# A nanobody against a DjlA-type domain from Myxococcota

The target was a Myxococcota protein annotated as containing a co-chaperone DjlA N-terminal domain, and the sequence used may represent only one domain of it. The site was a largely helical surface with an adjoining charged loop.

Target sequence: MDGSLRLLIGACIYVAFADRELDREERRVLVELIDKRVALPPGTVDRFIVEVLTEMALEEPLEWLREAAQDANLEATRDALVCAVEEARSHGVHQIERERVREVADALGFDAGDADALLGARG

Starting nanobody: QVQLQESGGGLVQAGGSLRLSCAASGTLRNTEPGGWYRQAPGKEREFVAAIHDSFTRPYADSVKGRFTISRDNAKNTVYLQMNSLKPEDTAVYYCAVYWLADSQNISQGYWGQGTQVTVSS

Predicted starting complex, target first:
Amino acid sequence: MDGSLRLLIGACIYVAFADRELDREERRVLVELIDKRVALPPGTVDRFIVEVLTEMALEEPLEWLREAAQDANLEATRDALVCAVEEARSHGVHQIERERVREVADALGFDAGDADALLGARG
Amino acid sequence: QVQLQESGGGLVQAGGSLRLSCAASGTLRNTEPGGWYRQAPGKEREFVAAIHDSFTRPYADSVKGRFTISRDNAKNTVYLQMNSLKPEDTAVYYCAVYWLADSQNISQGYWGQGTQVTVSS
Repeated sequence: MDGSLRLLIGACIYVAFADRELDREERRVLVELIDKRVALPPGTVDRFIVEVLTEMALEEPLEWLREAAQDANLEATRDALVCAVEEARSHGVHQIERERVREVADALGFDAGDADALLGARG
Repeated sequence: QVQLQESGGGLVQAGGSLRLSCAASGTLRNTEPGGWYRQAPGKEREFVAAIHDSFTRPYADSVKGRFTISRDNAKNTVYLQMNSLKPEDTAVYYCAVYWLADSQNISQGYWGQGTQVTVSS
């Protein structure tokens, strides 16, 4: 799993935990978001999601994101933020999803205004 | 609090099998993924396998088809069945668990102390 994909998955996972449940429907949403960005063999996306989830749970999640972003270029960090926004929208963007996206944006080196613009641009 | 007791490591000849166990004590909620990592001398710790109710049971490519992760919820125990062992499987194997503390956070994770697996050629 390359570093850009790892960062993208972590950003989306961080937002997904906003509602406390990572059930089968949430899994389907995460897999779909990742599949449309990268072509991977069947079952590989599930593996990567669980690997990143486990790593984040064993460390501090926002610090994990900051460390994952250290070697990422602007395109990779921007793609990760966009993916996090799309994840938030799958739930309807409530206050907690908005706050989680802002925290991701900060960890990736963006302003809260950048996060808010992406969240509000479509709705 | 969570306490982990790993067991089942040891010395085995190539082609042999071992079964690692990780018994967790304390209160764990559902979605308590059990996982195994390993670290060979001079290398970084690497993912081996994980188990989570909502996802498939992922394995590292190097162990796929040879290792099987399972869980016994009644015993709060996660198992790693290791078949067709190779010298490159030699490492300290660490059990990892985590639990969700609240809606705002991924739960704290816990590492076991590790159990040595040595595979002789």

Every structure and every conclusion about binding here came from computational prediction, not measurement. Residues are numbered sequentially along each chain, without an antibody numbering scheme.

In the starting model, the binder's CDR2 lay against target Leu22, Arg27 and Val50, while CDR3 reached from target Phe17 to Ala57. Each design was made from the best so far, called the reference, and compared with it. All substitutions were in the binder.

Design 1. Relative to the reference, serine in place of Ala96, isoleucine in place of Gly109 and valine in place of Tyr110 weakened the predicted association. In the original CDR3, Ala96 had rested on target Leu58, Tyr110 had grazed it, and Gly109 had formed a backbone-to-backbone hydrogen bond with target Ala57. The variant had no reliable pose. A branched side chain at 109 may have obstructed that close approach of the backbones.

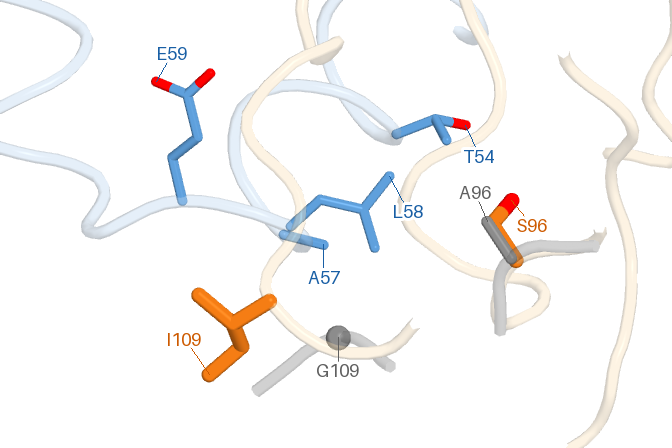
Isoleucine at 109 and serine at 96 on the reference pose near target Ala57 and Leu58, with old side chains gray, new ones orange and target residues blue. Each close-up shows one of several predicted models, with close polar atoms joined by dashes; some don't hold up in repeat predictions, and the text doesn't count them.

Design 2. When lysine was put in place of Ser54, tyrosine in place of Ala96 and phenylalanine in place of Ile106, predicted recognition deteriorated. Ser54 in CDR2 had hydrogen-bonded to the backbone of target Leu22, and Ile106 in CDR3 had lain against target Phe17, Met56, Ala57 and Pro61. All three side chains grew, so crowding was possible, but without a dependable model of the complex it could not be located.

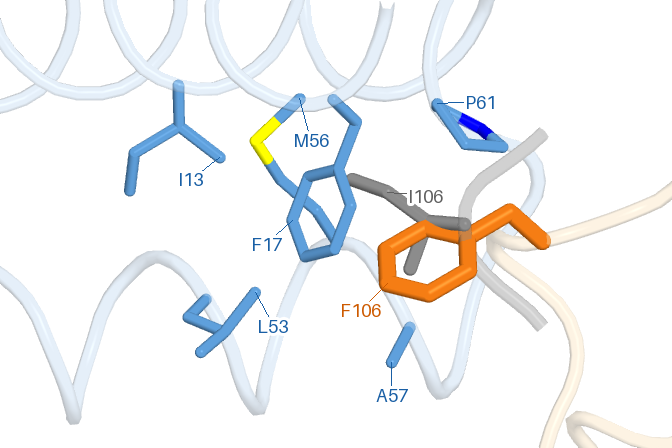
Phenylalanine at 106, overlaid on the reference pose, among target Phe17, Met56 and Pro61.

Design 3. For aspartate in place of Pro58, glutamine in place of Asp102, aspartate in place of Ser103 and tyrosine in place of Gly109, the model expected binding to fall. Pro58 in CDR2 had leaned on target Arg47 and Val50, and CDR3 residues 102 and 103 had bordered target Arg20. Although both new aspartates replaced neighbors of arginines, no convincing pose emerged. Losing the proline ring or the glycine may have outweighed any charge attraction.

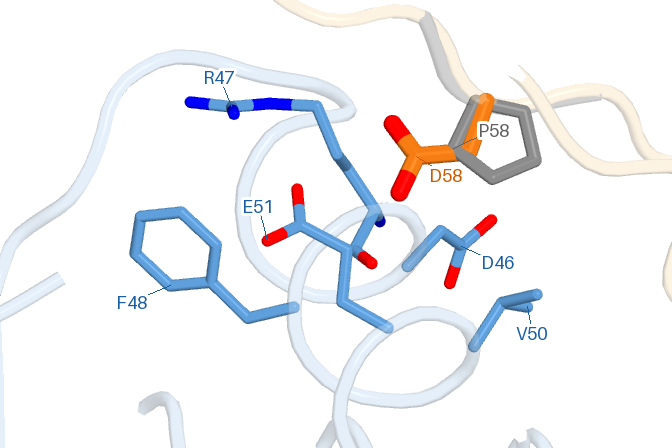
Aspartate at 58, placed on the reference pose, beside target Asp46, Arg47 and Val50.

Design 4. With asparagine in place of Phe55 and arginine in place of Ser103, the binder was predicted to underperform the reference. The CDR2 ring of Phe55 had nestled among target Leu22, Arg27, Ile49 and Val50, a mostly nonpolar patch that a small amide would cover poorly. Arginine at 103 might also have been repelled by target Arg20. The binder's placement became uncertain, leaving both explanations open.

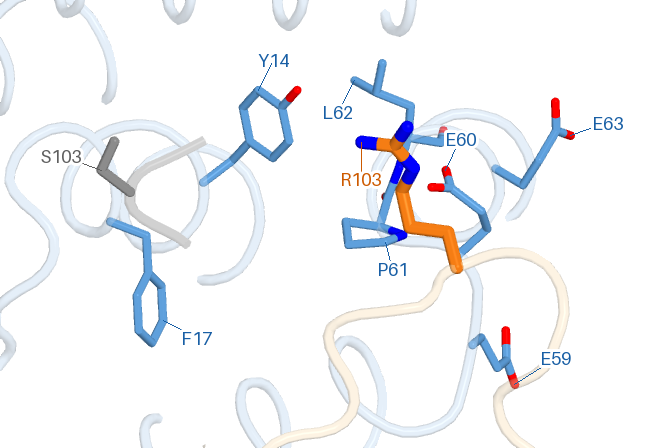
Arginine at 103 on the reference pose, with target Tyr14, Phe17, Glu60 and Pro61.

Design 5. The thing to know about aspartate in place of His52 and leucine in place of Phe55 is that they weakened the predicted interaction. His52 in CDR2 had only brushed target Leu22 and Leu53, unpromising neighbors for a carboxylate. Leucine kept position 55 nonpolar but gave up the broad face of the ring. No trustworthy pose was found, and either change could have been responsible.

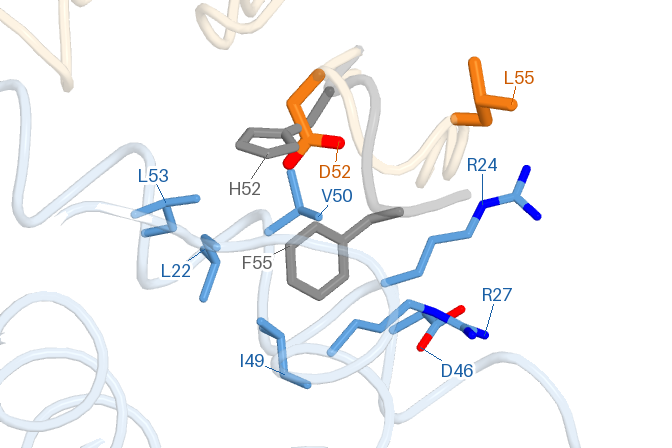
Leucine at 55 and aspartate at 52, superposed on the reference pose, near target Leu22, Ile49 and Leu53.

Design 6. Compared with the reference, isoleucine in place of Ser54, lysine in place of Ser103 and glutamate in place of Ser107 weakened the modelled association. Position 54 lost its hydroxyl beside the target loop, and 103 again brought positive charge toward target Arg20. In CDR3, Ser107 had just reached target Ala57, which offered glutamate no counter-charge. These were plausible liabilities, though the new contacts could not be resolved.

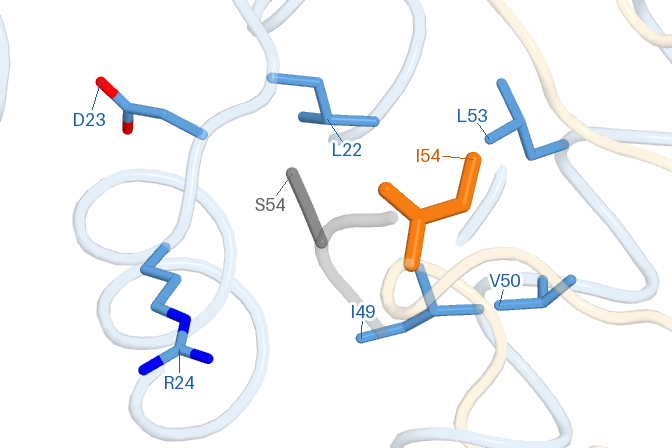
Isoleucine at 54 on the reference pose, next to target Leu22, Asp23 and Arg24.

Design 7. Once tyrosine stood in place of Pro58, tryptophan in place of Asn105 and valine in place of Ser107, predicted recognition deteriorated. The CDR3 residues Asn105 and Ser107 had made only glancing contact with target Arg100 and Ala57, respectively. Adding nonpolar bulk there produced no credible pose, perhaps because Pro58 and its fit against target Arg47 and Val50 were removed at the same time.

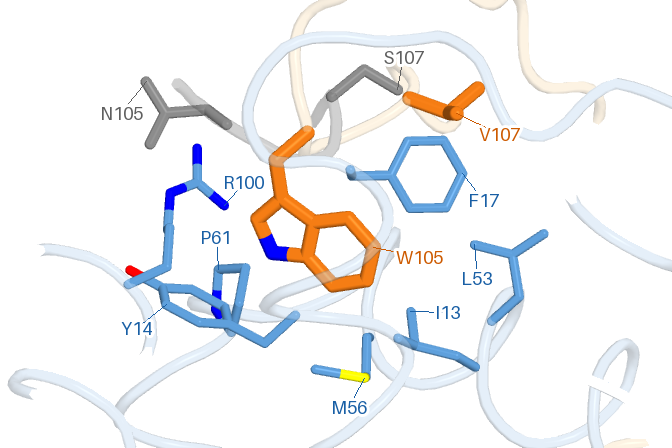
Tryptophan at 105 and valine at 107, with target Phe17, Met56, Pro61 and Arg100.

Design 8. For serine in place of Ala50 and asparagine in place of Ser107, binding was expected to fall. Ala50 in CDR2 had lightly touched target Val50, and Ser107 was similarly marginal. Both replacements were polar groups near nonpolar surface, but such faint contacts did not explain why the model could no longer place the binder with confidence.

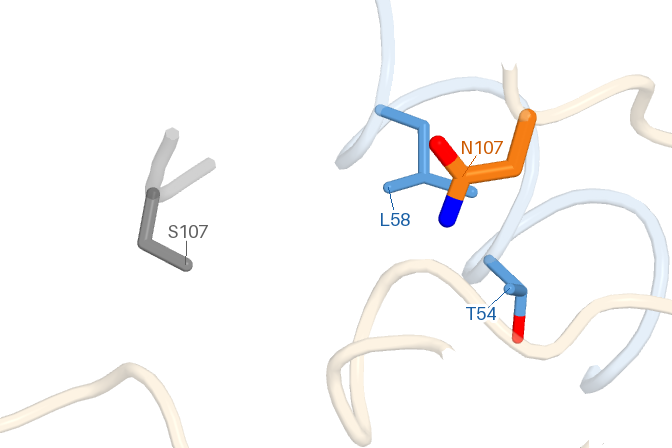
Asparagine at 107, laid onto the reference pose, with target Thr54 and Leu58.

Design 9. As long as tyrosine in place of Leu100, glycine in place of Asn105 and methionine in place of Ser107 were included, the binder was predicted to outbind the reference. Leu100 in CDR3 had contacted target Phe17, whereas tyrosine lay along target Arg20 and Glu21 and hydrogen-bonded to the Arg20 backbone. Methionine spread over target Phe17, Met56 and Ala57, a patch apparently suited to a flexible nonpolar chain. Gly105 made only light contacts, and binder Ser54 gained a hydrogen bond to the backbone of target Arg24. The three substitutions shared the credit, and this design became the reference.

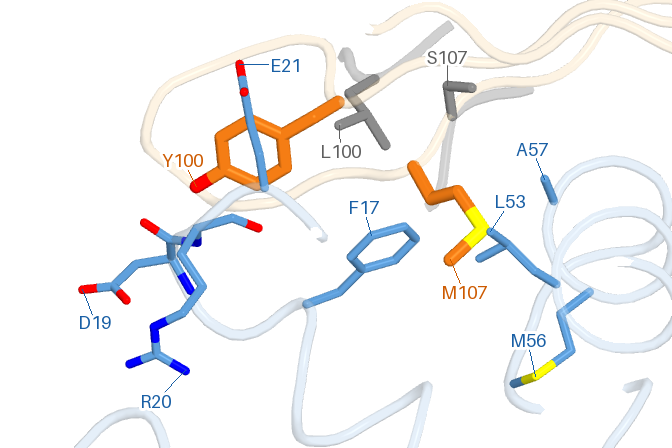
Tyrosine at 100 and methionine at 107, with target Phe17, Arg20, Glu21 and Met56.

Design 10. The main point about leucine in place of Arg29, arginine in place of Pro58 and aspartate in place of Gly109 is that they greatly weakened the predicted interaction. Arg29 in CDR1 had formed a salt bridge with target Glu21, which leucine could not supply. Arginine at 58 would have faced target Arg47, and position 109 again acquired a side chain. No reliable pose remained to distinguish these effects.

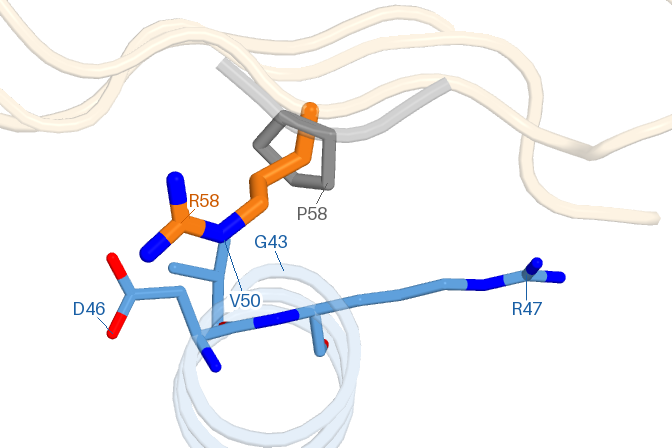
Arginine at 58 on the reference pose, near target Asp46, Arg47 and Val50.

Design 11. Relative to the reference, phenylalanine in place of Met107 and tyrosine in place of Gly109 sharply weakened the predicted association. Both positions had lain against target Ala57, one through its side chain and the other through its backbone. Two rigid rings may have been too much for this stretch of helix, although the complex was too uncertain to show a clash.

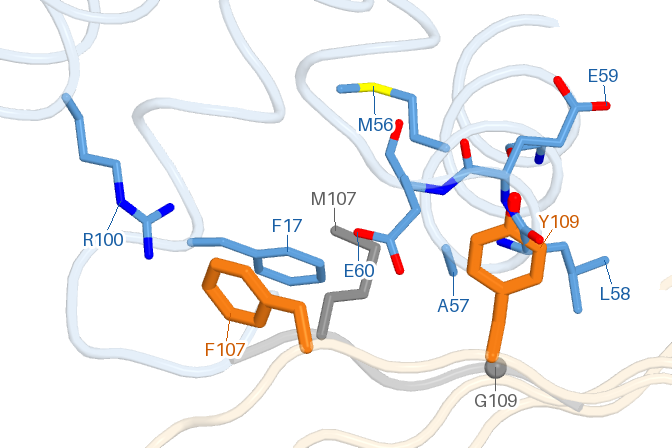
Phenylalanine at 107 and tyrosine at 109, overlaid on the reference pose, near target Phe17, Met56, Ala57 and Leu58.

Design 12. When alanine was put in place of Ser54 and lysine in place of Tyr98, predicted recognition deteriorated severely. Ser54 had hydrogen-bonded to the backbone at target Leu22 and Arg24, and Tyr98 in CDR3 had covered target Leu53, Thr54 and Ala57. The variant found no settled pose. Since alanine was unlikely to crowd anything, the lost hydroxyl or the new charge over an uncharged helix face seemed likelier causes.

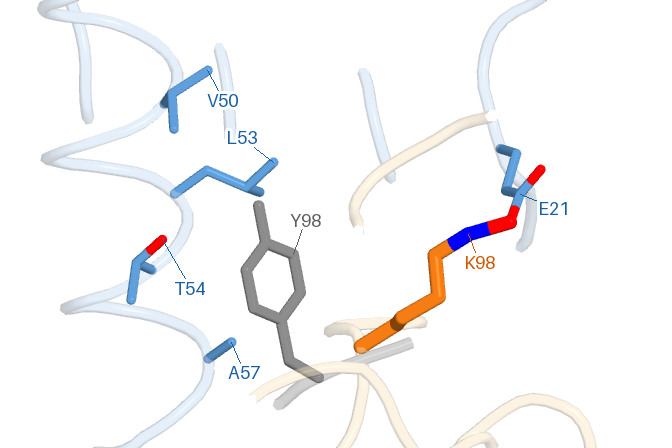
Lysine at 98, with target Leu53, Thr54 and Ala57.

Design 13. For phenylalanine in place of Ile106 and glutamine in place of Tyr110, the model expected binding to rise. Ile106 had no steady contact in the current reference, but the ring reached target Ile13, Tyr14, Phe17, Met56 and Pro61, a hydrophobic cluster. Gln110, like the tyrosine, only skimmed target Leu58. Binder Tyr37 and Tyr98 gained hydrogen bonds to target Thr54, while Tyr98 lost target Leu53 and Met107 lost target Met56. The ring was the likelier contributor, though it was not tested alone and had also appeared in design 2, with different partners and the opposite outcome. This design became the reference.

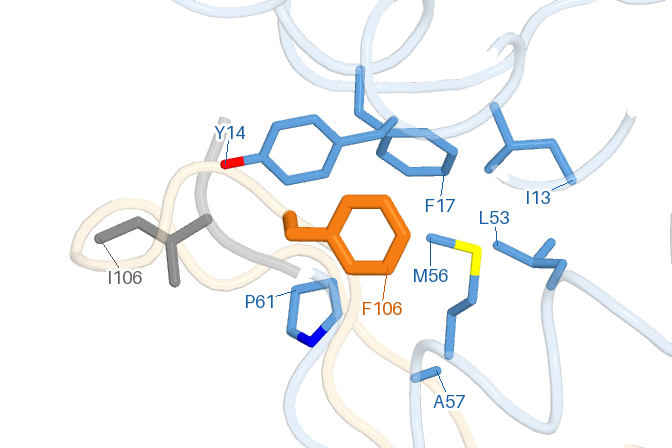
Phenylalanine at 106 among target Ile13, Tyr14, Phe17, Met56 and Pro61.

Design 14. With phenylalanine in place of His52, proline in place of Asp53, leucine in place of Tyr98 and isoleucine in place of Gln104, the binder was predicted to outbind the reference. Phe52 settled onto target Leu53, which histidine had scarcely reached. Leu98 kept the contacts with target Thr54 and Ala57 but not the hydrogen bond, and Ile104 stayed peripheral in CDR3. Pro53 in CDR2 gave up a backbone hydrogen bond to target Arg24. Hydrogen bonds from binder Tyr37 to target Thr54 and from binder Ser54 to target Leu22 also disappeared. Better nonpolar packing, or a stiffer CDR2, may have repaid these losses. All four substitutions passed into the new reference.

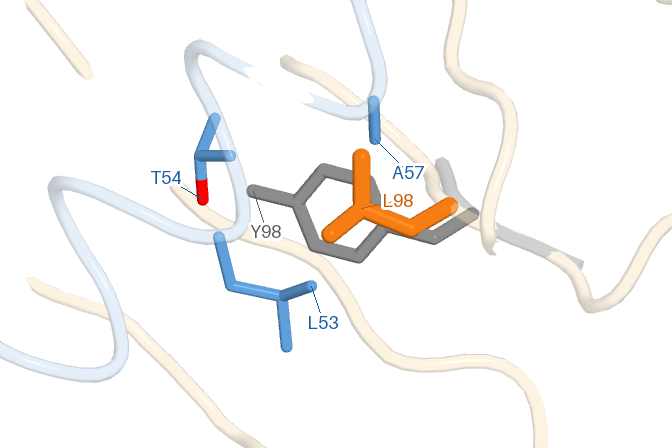
Leucine at 98 beside target Leu53, Thr54 and Ala57.

Design 15. The thing to know about arginine in place of Asp102 and proline in place of Met107 is that they left the predicted interaction about the same. The salt bridge from Asp102 to target Arg20 vanished, and arginine found no steady partner. Proline preserved methionine's contacts with target Phe17 and Leu53. Elsewhere, binder Ser54 switched its hydrogen bond from target Arg24 to Leu22, and Tyr100 regained one to the backbone of target Arg20. The salt bridge thus appeared dispensable or compensated, and the reference was retained.

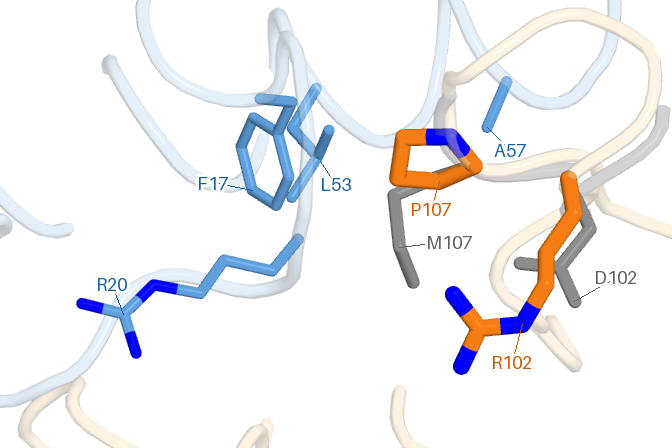
Proline at 107 and arginine at 102, with target Phe17, Arg20 and Leu53.

Design 16. Against the reference, serine in place of Phe52 and isoleucine in place of Thr56 greatly weakened the modelled association. Phe52 had covered target Leu53, and Thr56 in CDR2 had hydrogen-bonded to target Asp46 through both backbone and side chain. Serine offered little nonpolar surface and isoleucine no hydroxyl, which together may explain the absence of a dependable pose.

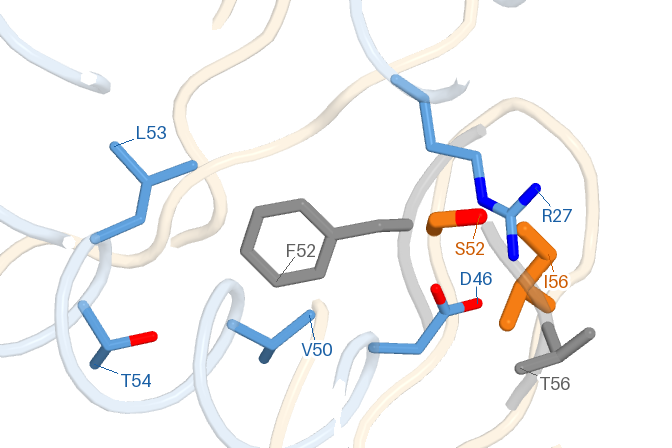
Serine at 52 and isoleucine at 56 on the reference pose, near target Asp46, Val50 and Leu53.

Design 17. Once glycine stood in place of Phe55, valine in place of Thr56 and proline in place of Met107, predicted recognition deteriorated steeply. The pose shifted, and Gly55 held none of the ring's contacts with target Leu22, Arg27, Asp46 and Ile49. Val56 touched target Arg27 and Asp46 without threonine's hydrogen bonds. Binder Phe52 moved from target Leu53 to Arg27, and Pro107 kept only target Phe17. Because that proline had been tolerated in design 15, the CDR2 substitutions were the likelier cause.

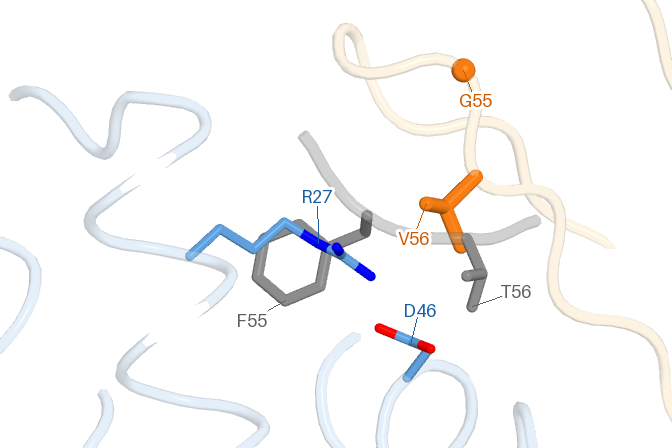
Glycine at 55 and valine at 56 near target Arg27 and Asp46, with the earlier binder laid onto the new pose.

Design 18. For isoleucine in place of Leu98, asparagine in place of Ile104, threonine in place of Gly105 and phenylalanine in place of Gly109, binding was expected to fall sharply. Leu98 had fitted against target Thr54 and Ala57, while Ile104 had been marginal. The backbones of Gly105 and Gly109 had hydrogen-bonded to target Arg100 and Ala57, respectively. Side chains at these glycines may have hindered the shape or approach of CDR3, but no reliable pose was available to confirm it.

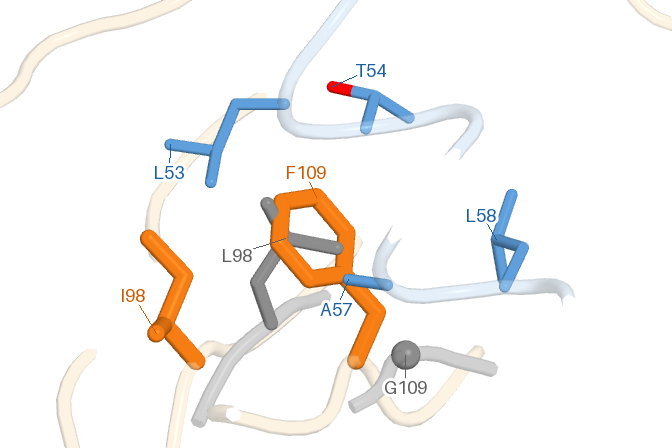
Phenylalanine at 109 and isoleucine at 98, with target Thr54, Ala57 and Leu58.

The best design overall was design 14, which also carried the substitutions of designs 9 and 13. Its predicted binding was far better than that of the starting nanobody, although the modelled interface was only moderately confident.

Final nanobody: QVQLQESGGGLVQAGGSLRLSCAASGTLRNTEPGGWYRQAPGKEREFVAAIFPSFTRPYADSVKGRFTISRDNAKNTVYLQMNSLKPEDTAVYYCAVLWYADSIGFMQGQWGQGTQVTVSS

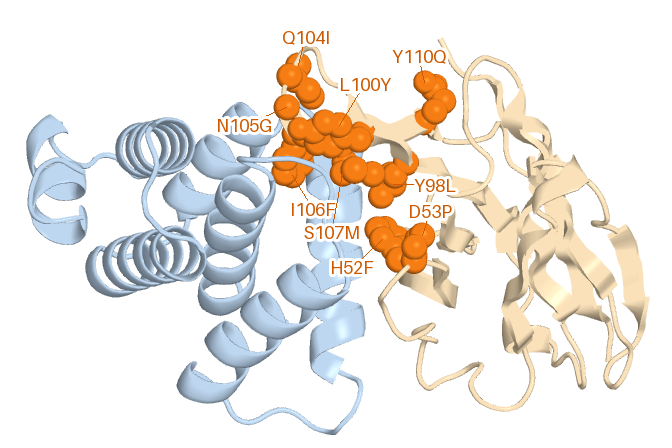
The final complex, with the target pale blue, the binder pale orange and side chains that differ from the start as orange spheres.

The predictions favored nonpolar coverage of the target's helices, though no substitution was tested alone. In the binder, this meant phenylalanine at 106 for the cluster around target Phe17, phenylalanine at 55 near target Leu22 and Ile49, and phenylalanine at 52 over target Leu53. Leucine or tyrosine suited position 98, methionine or proline suited 107, and Pro58 fitted against target Arg47 and Val50. Framework residues Tyr37, Phe47 and Trp111 completed the contact surface.

Along the polar margin, the models favored binder Ser54 and Tyr100 against the target's charged loop, Thr56 against target Asp46, and glycines at 105 and 109, whose backbones formed hydrogen bonds. Every design that replaced binder Ser54, Phe55, Thr56, Pro58 or Gly109 was predicted to bind less well. Those changes appeared best avoided, as did new charges at binder positions 52, 98, 103 and 107.